The target was a bacterial cupin domain-containing protein.

Target sequence: MTRYVPTDAQQWHPIDVRGVPMQACRLWEGDHNVESGLYRMPQGLTIPRHHHACWCQVFVVQGAMQVQAHGEDPHIIDAGSYYFVEPGDTHTETALEDTLLLVICEEDRPPFRRPPLPSQPLPSHPDP

Starting nanobody, numbered sequentially like the target: EVQLVESGGGLVQAGGSLRLSCVASGITFGSHALAWYRQPPGNERDWVATIYKGTTVYADSVKGRFTVSRDNAKNTLYLQMNSLEPEDTATYYCWDSSARIWGQGTLVTVSS

Predicted structure:
Amino acid sequence: MTRYVPTDAQQWHPIDVRGVPMQACRLWEGDHNVESGLYRMPQGLTIPRHHHACWCQVFVVQGAMQVQAHGEDPHIIDAGSYYFVEPGDTHTETALEDTLLLVICEEDRPPFRRPPLPSQPLPSHPDP
Amino acid sequence: EVQLVESGGGLVQAGGSLRLSCVASGITFGSHALAWYRQPPGNERDWVATIYKGTTVYADSVKGRFTVSRDNAKNTLYLQMNSLEPEDTATYYCWDSSARIWGQGTLVTVSS
Repeated sequence: MTRYVPTDAQQWHPIDVRGVPMQACRLWEGDHNVESGLYRMPQGLTIPRHHHACWCQVFVVQGAMQVQAHGEDPHIIDAGSYYFVEPGDTHTETALEDTLLLVICEEDRPPFRRPPLPSQPLPSHPDP
Repeated sequence: EVQLVESGGGLVQAGGSLRLSCVASGITFGSHALAWYRQPPGNERDWVATIYKGTTVYADSVKGRFTVSRDNAKNTLYLQMNSLEPEDTATYYCWDSSARIWGQGTLVTVSS
């Protein structure tokens, strides 16, 4: 079954990421607590040093990020680029301009609040 | 040939100030990121600051004391260093993220 979330159907909600407010749009929630969403980071916004208990994949849809893993040099990740965060990796993230991210991650329950998934009717599967 | 040339280093007493410059030739500083790094004597090179268009990001150890800026008309990157501490003693390097090149470095020595 195909699920569609065109731009005019995206529902944006305020969210707190490690004490940092931003806007998020949930896209999908799957098995094993895997979920995907869009996140807007205004220019200059920094998520301070933090880690995840589980993996995270990040695609930069628009804008540019500076990402610095603890003890390493920072990396500039611009639109069309990707980074993967291993469980337990500590890092800091700064939006170098207004940035739109696609984030796919295995969610750890607490500590942050998420908006509910949008309700959408599911189409019937065609018979083979 | 693409080159970055740092200058403005020297000996300064703790609490003093210095302004470093990095002049590019063979490339034009554009919209890509520029950075300052430093290598303390006997240690690995550490990131200091980044400038990307109008956005600046600083290492925690220098926030509030150092300011990175650029002058695209002069094809020059700057680092204003205030309230210098002996721990700021290092060779300072300019980095261009697009060309992925380093300058030769300029030595800053902060005496106590």

All structures and changes in binding described here were predicted by computation, and none was confirmed by measurement.

The first step was Tyr52Val, in CDR2 of the nanobody. Tyr52 lay against target Ala64, Leu96 and Glu97, and formed a hydrogen bond with Glu97. Predicted affinity was lower, and the variant could not be placed reliably on the target. The branched valine may have fitted this position poorly.

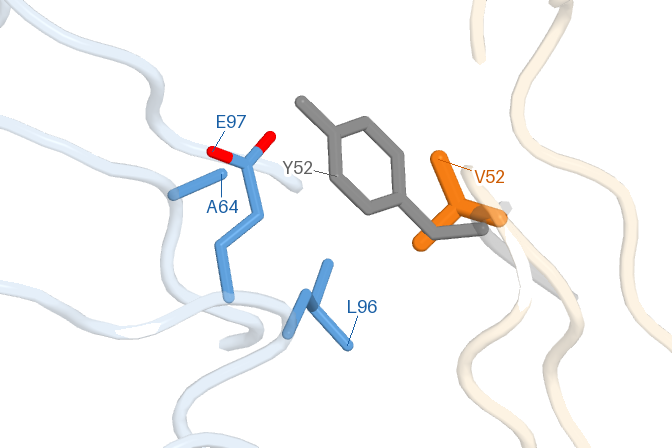
Tyr52Val beside target Ala64, Leu96 and Glu97, with the old side chain gray, the new one orange and target residues blue. Dashes in these pictures mark polar contacts in a single prediction; the description keeps to bonds found in a majority of the models.

Thr55Met replaced a CDR2 residue that touched target Leu96 and hydrogen-bonded to its backbone and to target Gln43. The result was a large predicted loss, with no dependable model of the complex. Methionine lacks a hydroxyl and was probably too long for the site.

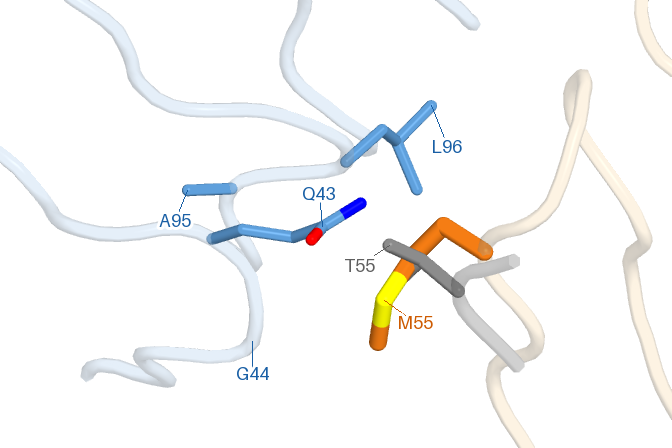
Thr55Met with target Gln43, Gly44, Ala95 and Leu96.

Tyr52Gly removed the side chain that rested on target Ala64, Leu96 and Glu97. The substitution was predicted to be neutral. Glycine only grazed Leu96, and binder Thr55 lost its bond to the Leu96 backbone. Binder Trp47 gained packing and a backbone hydrogen bond with target Asp73, although binder Asp46 also came near that like charge. These changes may have balanced out, leaving the ring dispensable.

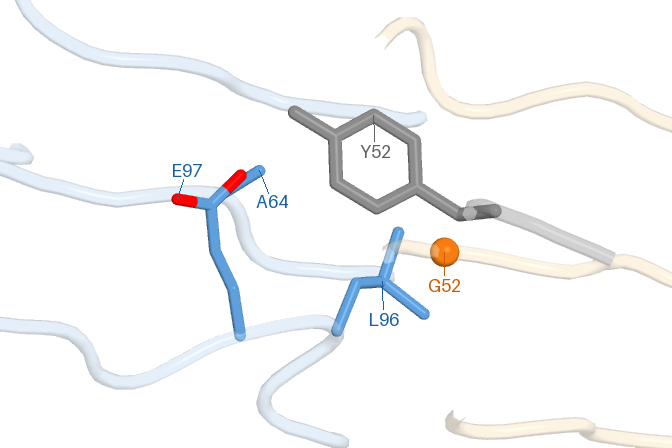
Tyr52Gly with target Ala64, Leu96 and Glu97.

Tyr52Glu put an acid in place of the same ring, next to target Glu97. This variant was expected to be a much weaker binder, and its position on the target was uncertain. Since glycine was tolerated, the likely cause was repulsion from Glu97 or burial of a charge beside Leu96.

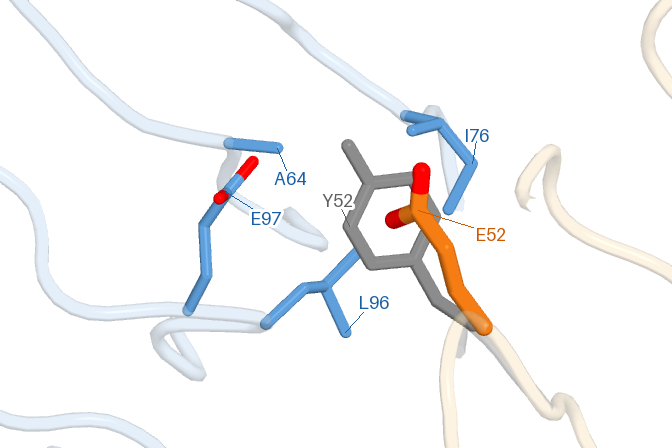
Tyr52Glu laid onto the parent's pose, with target Ala64, Ile76, Leu96 and Glu97.

In CDR1, Ala33Pro altered a residue in contact with target Ile76. It was predicted to be deleterious, and no reliable binding mode emerged. Proline restricts the backbone and removes its amide hydrogen, which may have distorted this segment.

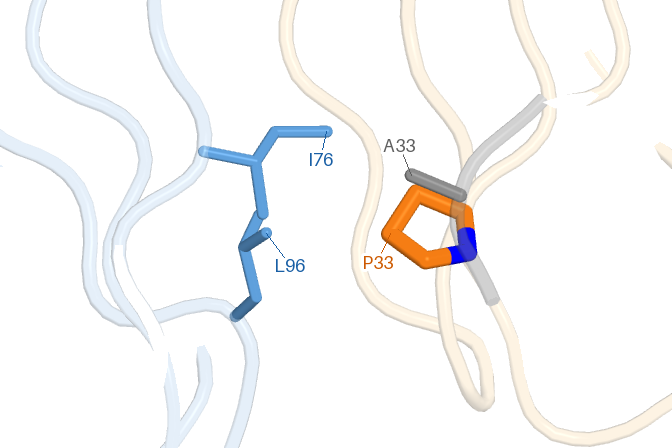
Ala33Pro with target Ile76 and Leu96.

Tyr52Phe removed only the hydroxyl from the ring that bonded to target Glu97. Predicted affinity was essentially unchanged. Phenylalanine still lay against Ala64, Leu96 and Glu97, suggesting that the hydrogen bond had contributed little.

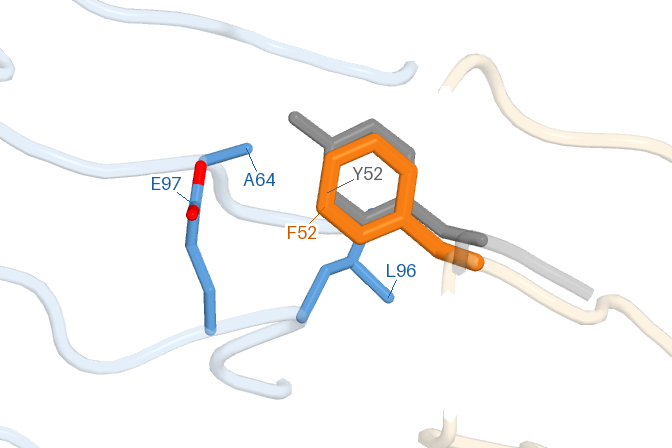
Tyr52Phe with target Ala64, Leu96 and Glu97.

Gly54Leu added a side chain in CDR2, where glycine had brushed target Gln43. There was no clear predicted gain or loss. Leucine made equally marginal contact, so its bulk apparently found little to fill.

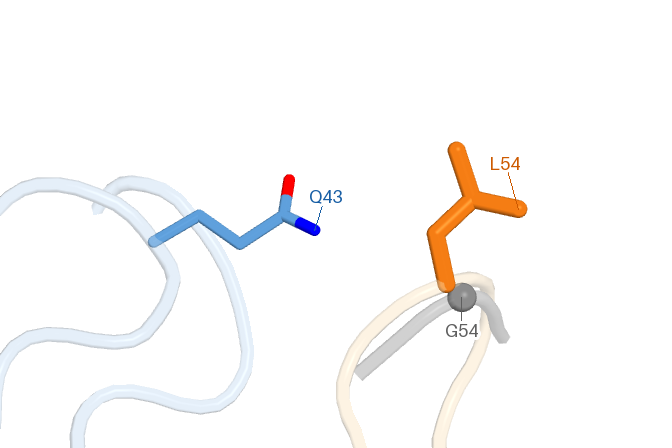
Gly54Leu with target Gln43.

Thr50Ser removed a methyl group from the CDR2 residue that hydrogen-bonded to target Gln66. A predicted loss followed, and the complex could not be modelled with confidence. Because serine retains a hydroxyl, the methyl may have been needed to fill space or orient the bond.

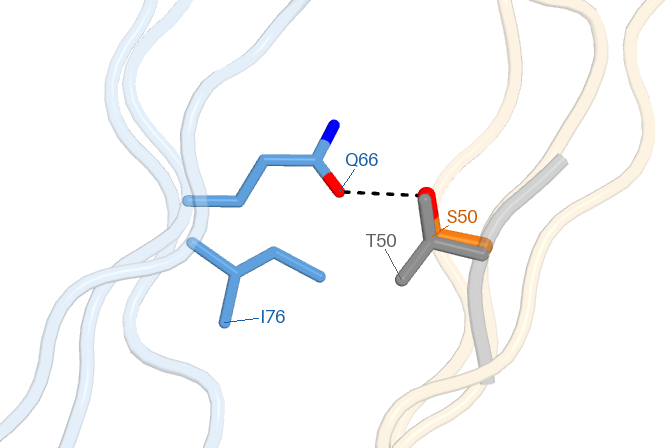
Thr50Ser with target Gln66 and Ile76.

Thr28Ser made the same chemical change in CDR1, at a residue with no persistent target contact. This step was predicted to be neutral. Serine also stayed clear of the target, which probably explained the tolerance.

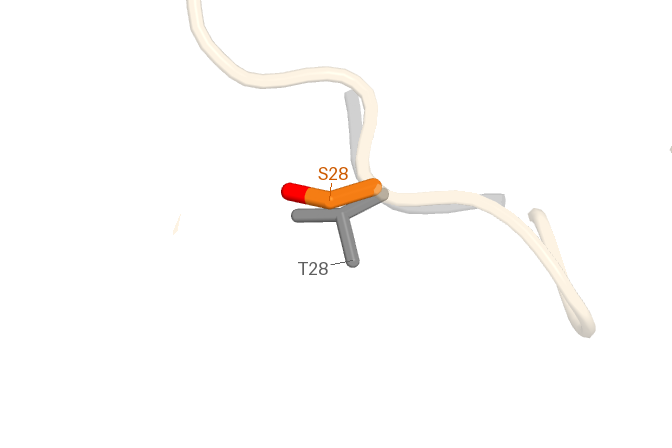
Thr28Ser, with no target residue close enough to be drawn.

Thr55Ser trimmed the residue that bonded to target Gln43 and the Leu96 backbone. Predicted affinity was higher, and the variant became the parent sequence. Serine only skimmed Gln43, Leu96 and Glu97, and the nanobody shifted on the target. Its framework Tyr37 gained a hydrogen bond to target Gln68 and contact with Gln68 and Pro74, which binder Trp47 relinquished. Binder Tyr52 lost its bond to Glu97. Taken with the methionine result, this suggested that a smaller residue at position 55 allowed better seating overall.

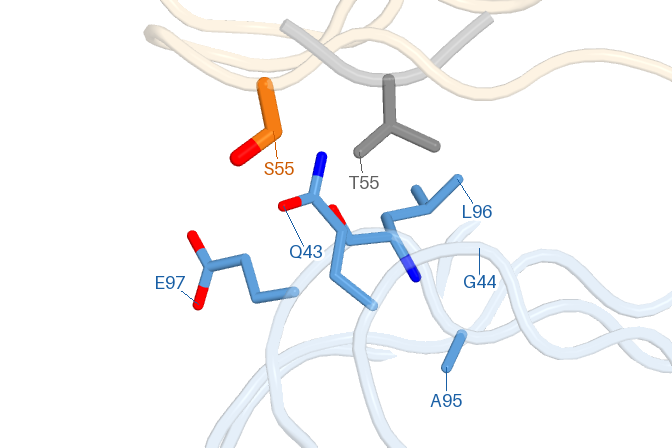
Thr55Ser with target Gln43, Gly44, Ala95, Leu96 and Glu97.

Lys53Leu changed a CDR2 residue that had originally formed a salt bridge with target Glu97 but now scarcely reached it. The variant was expected to be a weaker binder. Leucine made similarly faint contact, so the contacts did not explain the result, although a longer-range attraction to Glu97 may have been lost.

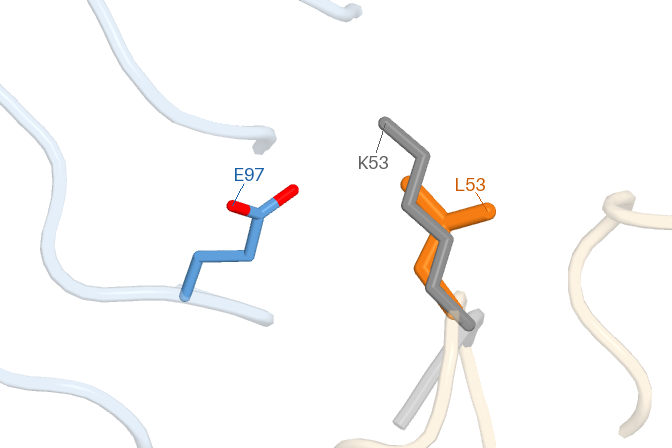
Lys53Leu with target Glu97.

Thr50Asp introduced a charge where threonine bonded to target Gln66 and now also touched Leu96. Predicted affinity was far lower, and no trustworthy pose was found. A carboxylate is costly to bury beside leucine. Like serine, aspartate also lacks the methyl that this site seemed to favor.

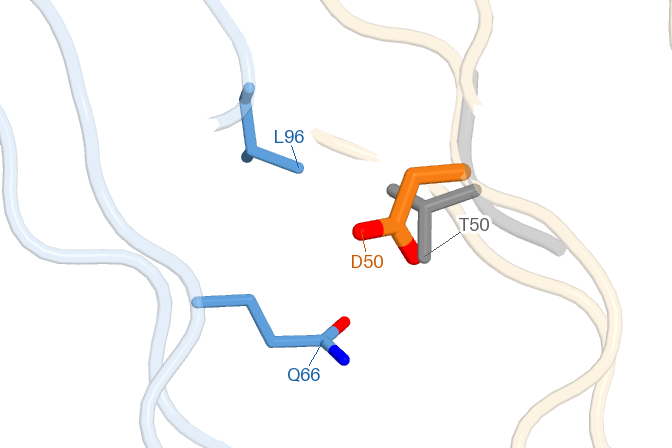
Thr50Asp with target Gln66 and Leu96.

In CDR3, Ser97Asp replaced a residue in glancing contact with target Ile76. It produced a predicted gain and was carried forward with Thr55Ser in the parent sequence. Aspartate nestled against target His75 and Ile76 and hydrogen-bonded to the Ile76 backbone. Binder Trp95 gained contact with target Asp73, binder Arg100 with His75, and binder Ser55 bonded to Gln43. Meanwhile, binder Tyr37 lost its interactions with Gln68, and the binder's Thr56 backbone lost a bond to Gln43. The short carboxylate, well suited to accepting a bond from a backbone amide, probably anchored CDR3 to this target strand.

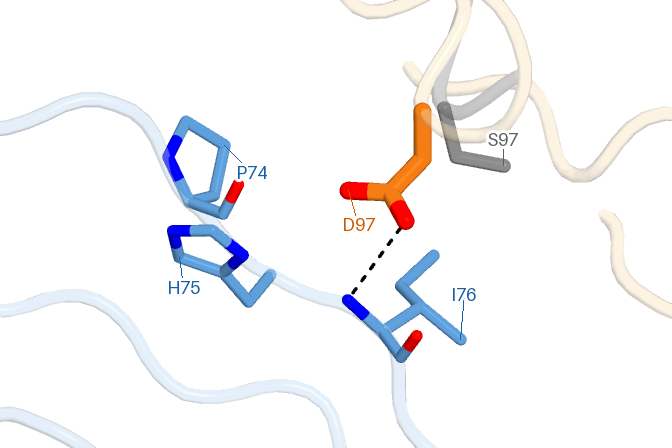
Ser97Asp with target Pro74, His75 and Ile76.

Asp97Gly removed the side chain that met target His75 and Ile76. It was predicted to be deleterious. Glycine hardly reached Ile76, and the binder also lost the contact of Tyr52 with Ile76, the bond from Ser55 to Gln43 and the bond from Arg100 to the Pro74 backbone. Its Thr56 backbone regained the bond to Gln43. The spread of losses suggested that aspartate had steadied the wider interface.

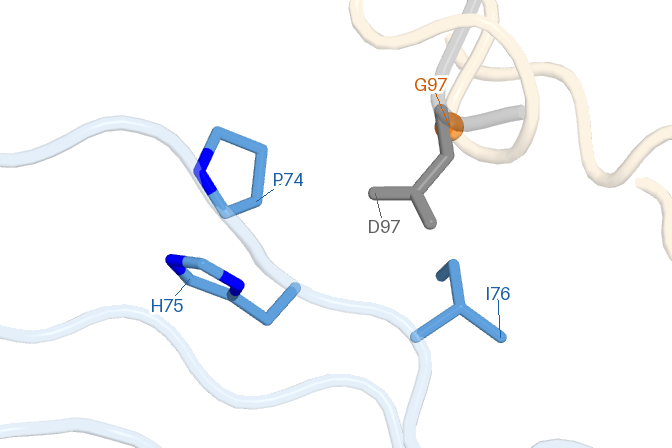
Asp97Gly with target Pro74, His75 and Ile76.

Asp97Leu exchanged the aspartate bonded to the target's Ile76 backbone for a nonpolar residue of similar shape. The predicted loss was large, and the variant had no well-defined placement. Leucine cannot accept that hydrogen bond and, unlike glycine, may also have crowded the backbone and left it without a polar partner.

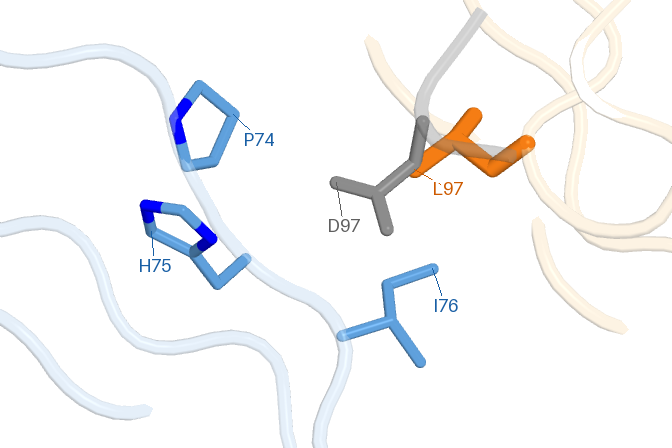
Asp97Leu with target Pro74, His75 and Ile76.

Ser98Asn altered the neighboring CDR3 residue, which made no lasting contact with the target. Predicted affinity stayed about the same, and the parent sequence was retained. Asparagine likewise found no partner on the target.

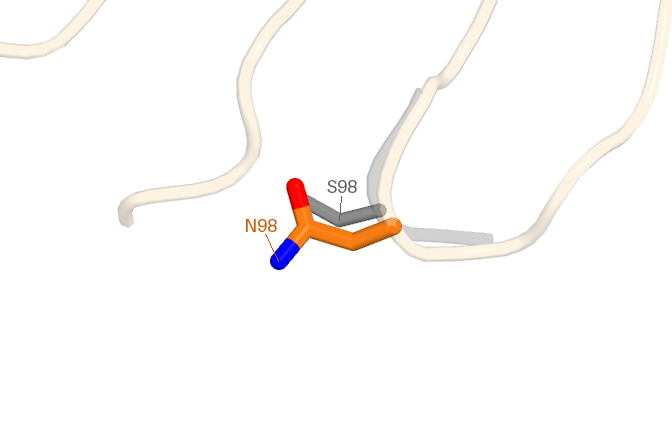
Ser98Asn, with no target residue close enough to be drawn.

The best design combined Thr55Ser and Ser97Asp. It was expected to be a much stronger binder than the starting nanobody, although its interface was modelled with only moderate confidence.

Final sequence: EVQLVESGGGLVQAGGSLRLSCVASGITFGSHALAWYRQPPGNERDWVATIYKGSTVYADSVKGRFTVSRDNAKNTLYLQMNSLEPEDTATYYCWDDSARIWGQGTLVTVSS

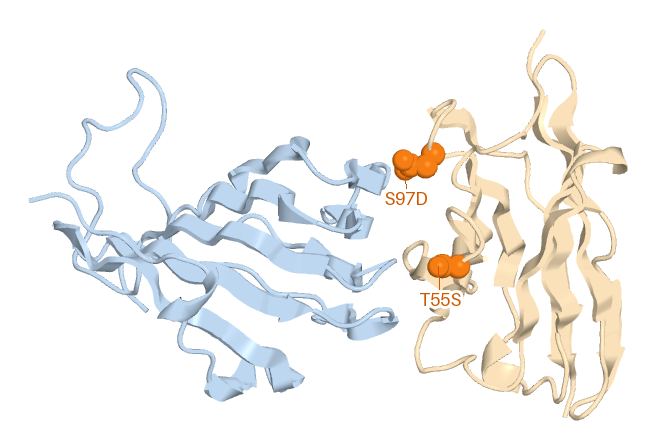
The final complex, with the target pale blue, the binder pale orange and the side chains that differ from the start as orange spheres.

The predictions favored a binder that engaged two patches of this target. At target Asp73 to Ile76, they favored a short hydrogen-bond acceptor, aspartate, at binder position 97, supported by Arg100 against Pro74 and His75 and by Ala33 against Ile76. Binder Tyr37, Trp95 and Trp102 supplied aromatic contacts with Pro74. At target Gln43, Gln66, Leu96 and Glu97, they favored threonine at binder position 50, the smaller serine at 55 and lysine over leucine at 53. Binder Trp47 and Val57 added packing there, while framework Glu44 formed a separate salt bridge with target Arg49. Of these supporting residues, only Ala33 was varied.

Binder position 52 accepted tyrosine, phenylalanine or glycine, and the substitutions at 28, 54 and 98 made little predicted difference. The predictions argued most strongly against an acid at binder position 50 or 52, a long side chain at 55 and a bulky nonpolar one at 97. They also disfavored proline at 33, serine at 50, valine at 52 and glycine at 97.